Target, an SH3-like domain-containing protein from Hyphomicrobiales: MRFFAVPSRFKFKAFWLALCALWLVVTPSFAQQTGPSGLPLPRFVSLGSAKINVRHGPGQKYQVAWIFTQSGLPVEIIQEFDTWRKVRDSDGDEGWIHQSLLSGRRTGIIAPWLNEQSQAIPLYARADRGAPLRAQLAPKVLVNVQECAESWCEVSGRFQPEGENASAINFKGWVEQQFVWGVYADEEFD

Starting binder, a 123-residue nanobody: EVKLVESGGGLVQPGGSLRLSCAASGGTADKYKMGWYRQTPGKQRDLVADISNRGKTNYGDSVKGRFTISRDNTKNTVYLQMNSLKPEDTAVYYCARADIYRSGGLVLVLHYWGQGTQVTVSS

The two are predicted to dock like this:
């Protein structure tokens, strides 16, 4: 096997080559895992329905452990079995969901490890702290993740203010990726 | 449509004073949190002062005691009186309006900005 890990990129090539060489010597268990579906494992997806039974095992015969009641929540697929997916939510709870109830649409939760009384998370007009502040979001707000690059994500959402006649408010902006649960630290996509 | 127009910037010597004004079109500045921010090239916009819809004021540490934010609701205008100016106060000053929305324990704040006015403190 030749070192075509050398094209593994730029000023990190020697580092990646060393990691690849060490990986090949030790075990293939360090490699990016794919599940039986052929898709990356783990990976983030979102809930495709507003009501989803989460089960103790991979099948309808297993008892329901709890029920999701909000569409679009991000979950991390951590195991696959047949048409069933073991997911982890932002609270760290795990259970099994049928793949047809999941969506590849990328969503996130703003800083769910913080309480709502914590300082709001800034959204900027560009992927740069020098850009104008466009919005601020309390922790736990659900967002669509439009793209991520260079430790920033562009997020959007719809906020329904309390009050009988309040119209929904749309927002969009760039947030530092570290505040988004639903993406990996170095993940890039658009 | 929210429009904020700053004025009153300029060149001033150290120890001098300036008064910035922010005219808010579309009315109702007293219904919103209004503020002044400043920015130097390559840095984020820093809070200088804000005034809540209830009239409570807040100041950045570096300007406390030297700057005063106030509001004239009849003119729909917010002011920043800047006294004892220092070279470190040199920046573009922006007027901002913050619209605050709540839903249970969740909060969204939207910011609207003026175009900015240059303040230069130099001997």
């Amino acid at each position: 096997m030749r070192f075509f890990a050398v094209p593994s990129r730029f000023k990190f090539k020697a580092f990646w080559l060393a990691l690849c060489a060490l990986w090949l010597v030790v075990t293939p268990s360090f490699a990016q895992q794919t599940g039986p579906s052929g898709l990356p494992l783990p990976r983030f997806v979102s809930l495709g329905s507003a009501k989803i039974n989460v089960r103790h095992g991979p099948g309808q015969k297993y008892q329901v452990a709890w029920i999701f009641t909000q569409s679009g929540l991000p979950v991390e697929i951590i195991q696959e079995f047949d048409t069933w997916r073991k997911v982890r939510d932002s609270d760290g709870d795990e259970g099994w969901i049928h793949q047809s109830l999941l969506s590849g649409r990328r969503t996130g939760i703003i800083a769910p490890w913080l309480n709502e009384q914590s300082q709001a998370i800034p959204l900027y007009a560009r992927a740069d702290r020098g850009a104008p502040l466009r919005a601020q979001l309390a922790p736990k707000v659900l967002v669509n993740v439009q793209e991520c690059a260079e430790s920033w994500c562009e997020v959007s959402g719809r906020f329904q203010p309390e009050g009988e006649n309040a119209s929904a408010i749309n927002f969009k902006g760039w947030v530092e990726q570290q505040f988004v649960w639903g993406v990996y630290a170095d993940e890039e996509f658009d | 449509e929210v429009k904020l127009v700053e004025s009153g910037g300029g060149l001033v010597q150290p120890g001098g004073s300036l008064r910035l004004s922010c005219a808010a079109s579309g009315g109702t500045a007293d219904k919103y949190k209004m503020g002044w921010y400043r920015q130097t090239p390559g840095k984020q916009r820093d809070l200088v002062a804000d005034i809540s819809n209830r009239g409570k004021t807040n100041y950045g540490d570096s300007v406390k005691g030297r700057f005063t934010i106030s509001r004239d609701n009849t003119k729909n205008t917010v002011y920043l009186q800047m006294n004892s100016l220092k070279p470190e106060d040199t920046a573009v000053y922006y007027c901002a309006r913050a619209d605050i929305y709540r839903s249970g324990g969740l909060v969204l704040v939207l910011h609207y900005w003026g175009q900015g006015t240059q303040v230069t403190v130099s001997s």

The site centres on target residues L133 to V141 and a neighbouring hydrophobic patch of F159, P161, I169 and F171. The binder's CDR3 pairs backbone to backbone with the first stretch and lays side chains on the patch, while framework residues meet the target around R129 to L133. Numbering is sequential along each chain, with no antibody scheme. All structures and binding outcomes here are computed rather than measured.

## Round 1: L108→Y

Predicted affinity declines with L108→Y in CDR3, so the start remains the current lead. The leucine sits against target L137, F159, I169 and F171. Tyrosine yields no reliable pose, but it may be too bulky for this hydrophobic cluster.

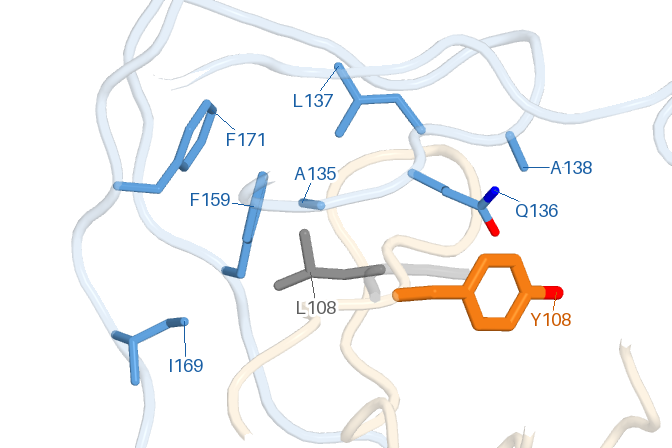
L108→Y, with the old side chain gray, the new one orange, and target residues including L137, F159, I169 and F171 blue. In every panel, a dashed line is a polar contact in that particular model; a bond that most other predictions lack is treated as absent in the text.

## Round 2: Y101→R

Y101→R, also in CDR3, reduces modelled engagement and is dropped. The tyrosine rests on target F159, P161 and I169. Arginine's placement is uncertain, though its charge seems a poor match for that nonpolar surface.

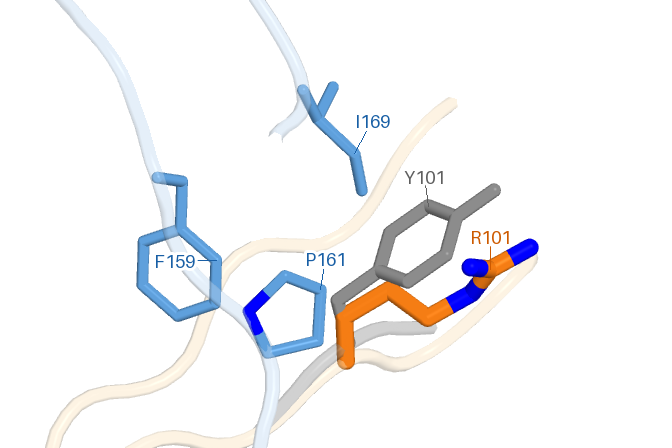
Y101→R beside target F159, P161 and I169.

## Round 3: Y101→K

For Y101→K, the predicted call is much weaker binding. There is no dependable structure to inspect, but a flexible, charged lysine probably cannot replace the ring's packing on target F159, P161 and I169. Tyrosine stays.

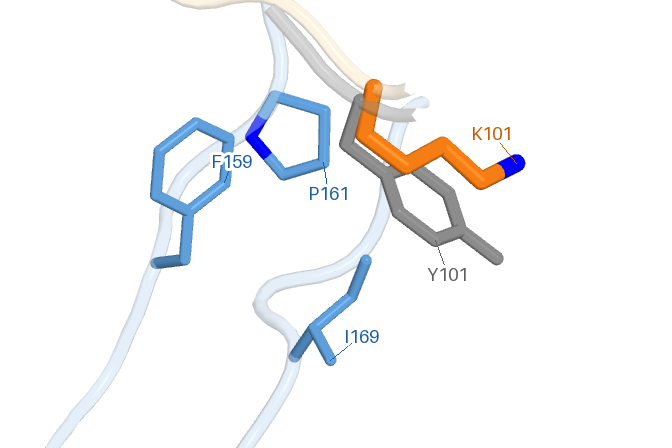
Y101→K with target F159, P161 and I169.

## Round 4: Y101→M

The binder takes Y101→M, and a large predicted impairment follows, so the edit is discarded. Methionine's contacts are unresolved. Because it is nonpolar, the result suggests that the target patch needs more than hydrophobicity, perhaps a flat ring.

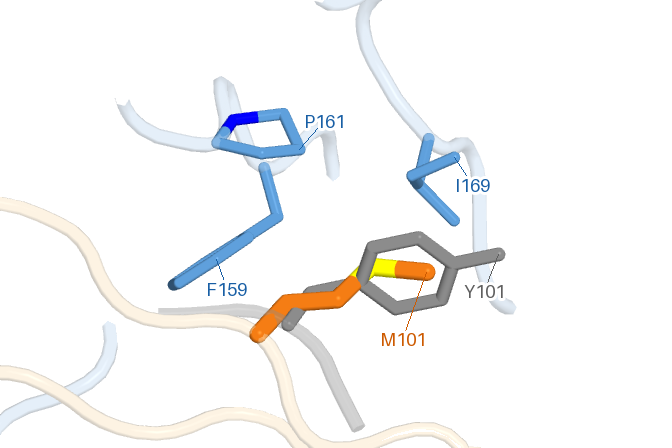
Y101→M near target F159, P161 and I169.

## Round 5: H111→E

The CDR3 variant H111→E is computed to bind worse than the current lead and is set aside. Histidine touches target L133 and A135, hydrogen-bonds to Q136 and pairs with the R134 backbone. Glutamate cannot be placed with confidence, and its charge may suit the nonpolar neighbours poorly.

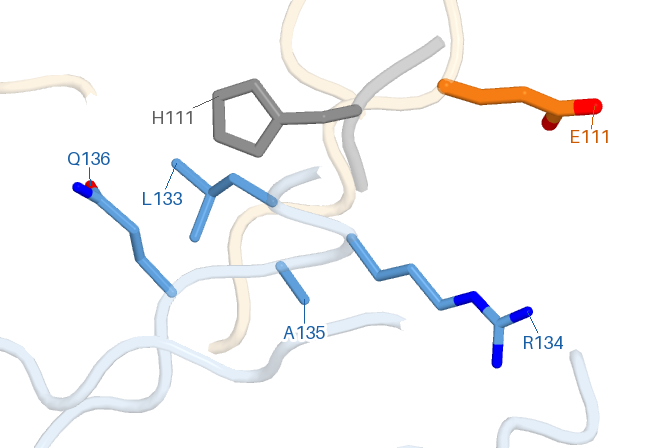
H111→E alongside target L133, R134, A135 and Q136.

## Round 6: S103→W

Placed in CDR3, S103→W shifts predicted binding sharply downward. The serine, which stays, lies against target F159 and hydrogen-bonds to the Q160 backbone. No trustworthy pose emerges for tryptophan, so crowding is only a plausible explanation.

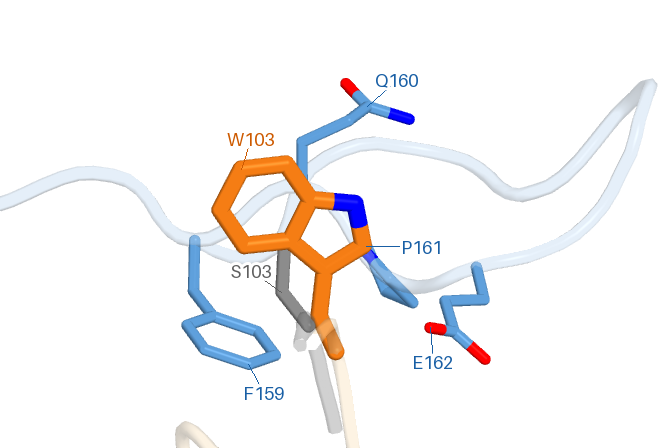
S103→W with target F159, Q160, P161 and E162.

## Round 7: K31→D

Predicted affinity improves greatly with K31→D in CDR1, and this variant becomes the current lead. Neither residue makes a persistent target contact, and the hydrogen bond from binder Q39 to the target G130 backbone disappears. The contacts therefore don't explain the gain. Reversing the charge could affect longer-range electrostatics or loop conformation, but that is conjecture.

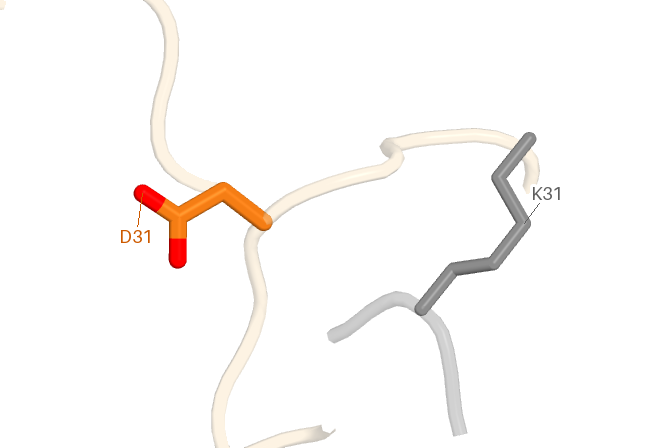
K31→D, with the old binder overlaid on the new pose and no target residue near enough to draw.

## Round 8: V107→I

With V107→I in CDR3, modelled engagement is comparable to the current lead, which keeps valine. Both residues make the same backbone hydrogen bond with target A138, and the extra carbon finds no new contact.

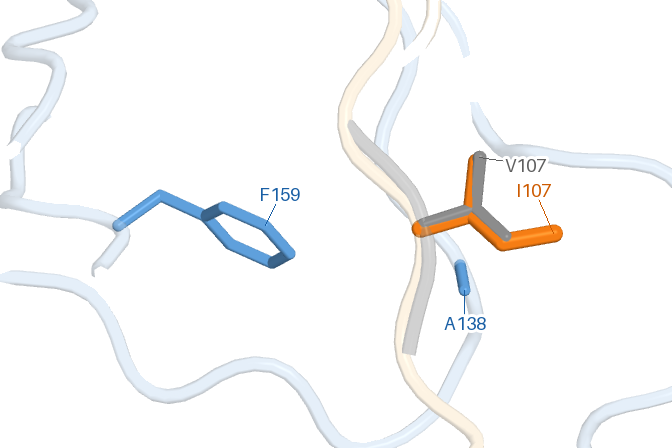
V107→I near target A138 and F159.

## Round 9: Y101→L

The prediction for Y101→L is reduced binding, so tyrosine is retained. Leucine still touches target F159 and P161 but loses I169, while binder Q39 regains its bond to target G130. Together with the other replacements here, this suggests that the aromatic ring spans the patch particularly well.

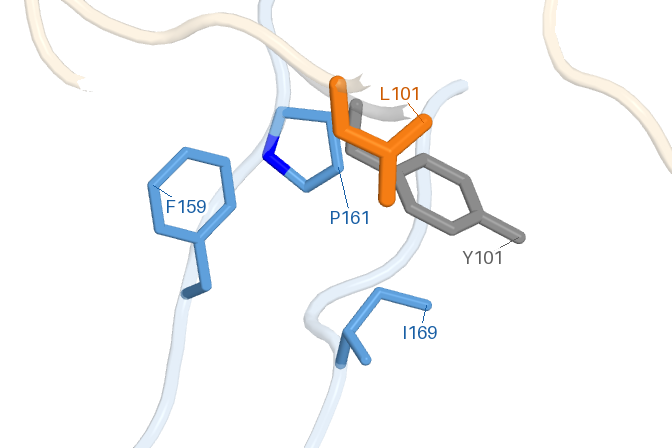
Y101→L beside target F159, P161 and I169.

## Round 10: S103→T

Changing the binder by S103→T has no net effect on computed binding, and serine stays. Threonine preserves the contact with target F159 and the bond to the Q160 backbone. It also packs against Q160 and P161, apparently to little benefit.

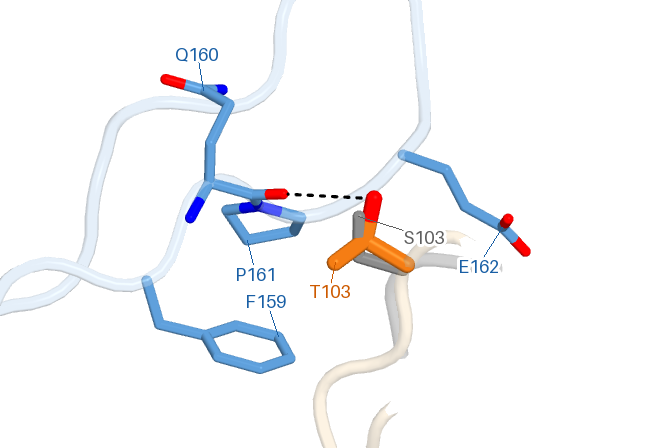
S103→T with target F159, Q160, P161 and E162.

## Round 11: L108→V

The L108→V variant is predicted to bind better and becomes the current lead, with D31 retained. Just before the edit, leucine touches target F159, I169 and F171. Valine touches L137, F159 and I169, and neighbouring binder V109 stops packing against target Q136. A compact, beta-branched side chain may seat more comfortably here, although this exchange of contacts doesn't establish why.

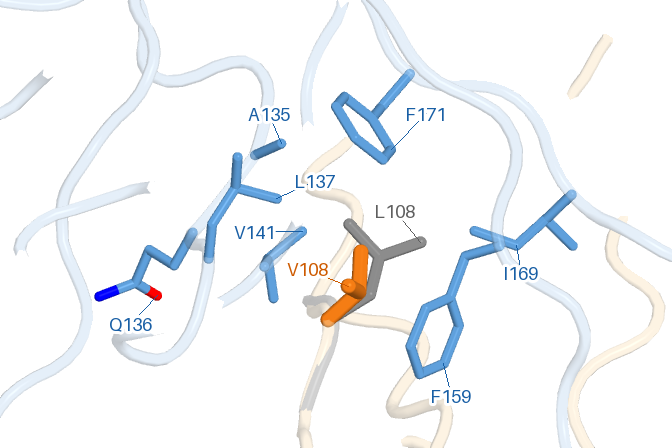
L108→V among target residues including L137, V141, F159, I169 and F171.

## Round 12: H111→F

Added to the current lead, H111→F shifts modelled binding favorably and is carried forward. Both rings lie along target L133 to Q136, and the backbone bond with R134 persists, but phenylalanine gives up histidine's hydrogen bond to Q136. Elsewhere, binder Q39 bonds to target G130 again and binder V108 reaches target F171. Given glutamate's result too, nonpolar ring packing seems more useful here than a polar interaction.

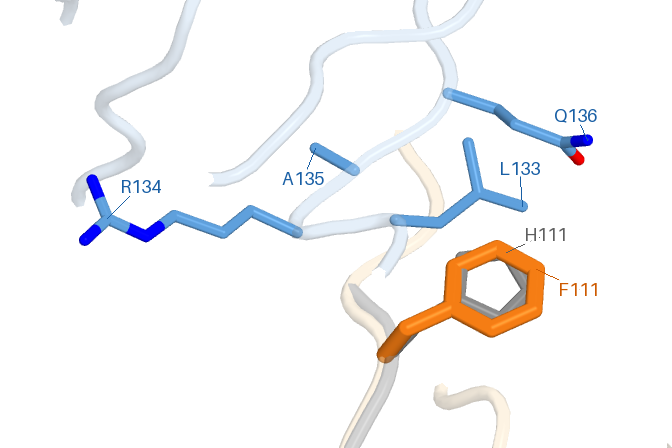
H111→F along target L133, R134, A135 and Q136.

## Round 13: S103→A

Predicted affinity with S103→A is about level with the current lead, which is unchanged. Alanine keeps the contacts with target F159 and P161 but has no hydroxyl to bond to the Q160 backbone. That bond appears dispensable, and small size probably matters more.

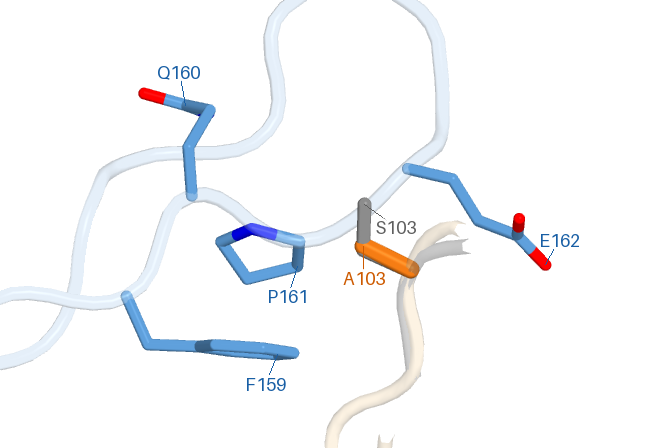
S103→A beside target F159, Q160, P161 and E162.

## Round 14: V108→D

V108→D severely reduces computed engagement and is rejected. Valine contacts target L137, V141, F159, I169 and F171, whereas aspartate keeps only L137 and F159 and bonds to the A138 backbone. Binder L106 also trades target K140, V141 and F159 for E116 and A138, and binder G104 gains a bond to target E162. The likely cost is burying a charge in a hydrophobic cluster and disturbing the surrounding loop.

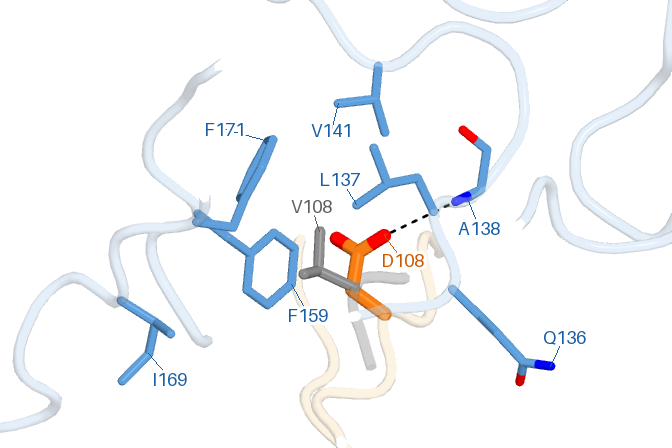
V108→D among target residues including L137, A138, F159, I169 and F171.

## Round 15: V109→T

For V109→T in CDR3, the predicted call is essentially unchanged binding, so valine remains. The similarly shaped threonine keeps the backbone pairing with target Q136, which seems to be this position's main job.

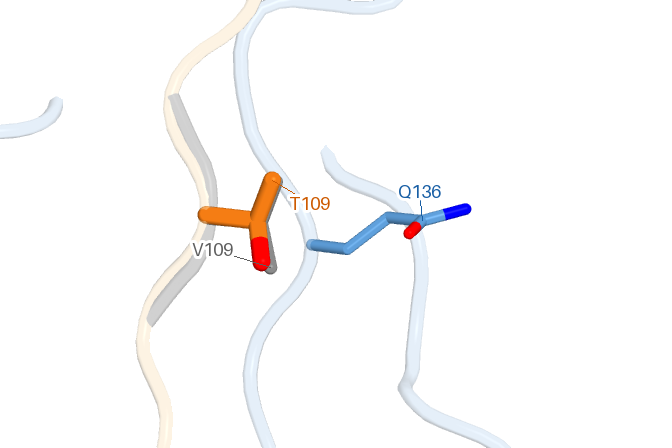
V109→T next to target Q136.

## The best design and what the target favors

The best-ranked variant carries K31→D, L108→V and H111→F, and is predicted to bind far better than the start, with a confidently modelled interface.

Its sequence: EVKLVESGGGLVQPGGSLRLSCAASGGTADDYKMGWYRQTPGKQRDLVADISNRGKTNYGDSVKGRFTISRDNTKNTVYLQMNSLKPEDTAVYYCARADIYRSGGLVVVLFYWGQGTQVTVSS

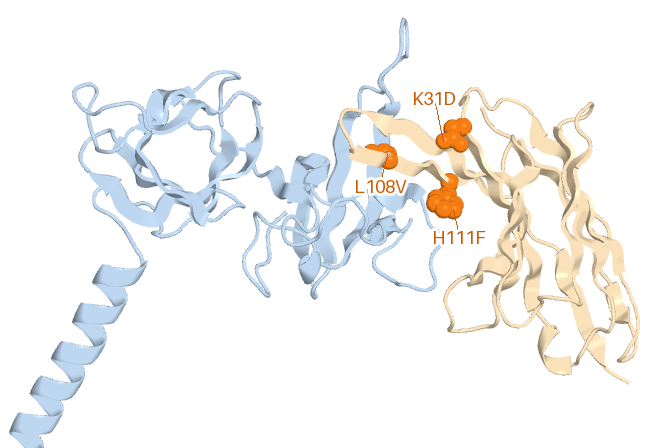
The whole final complex, with the target pale blue, the binder pale orange, and the side chains of D31, V108 and F111 as orange spheres.

The predictions favor a CDR3 whose backbone at 107, 109 and 111 pairs with target A138, Q136 and R134, with well-fitted hydrophobic side chains alongside. That means tyrosine at binder 101 across target F159, P161 and I169, a compact valine at binder 108 in the cluster around target L137 and F159, and phenylalanine at binder 111 along target L133 to Q136. Binder R102, L106 and L110 and framework Q39, R45 and W113 add contacts, though no edit tests them.

Away from the interface, the models prefer aspartate to lysine at binder 31, for unclear reasons. They tolerate small residues at 103 and conservative edits at 107 and 109. They disfavor tryptophan's bulk at 103, tyrosine at 108, a negative charge at 108 or 111, and trading the ring at 101 for a charged or aliphatic side chain.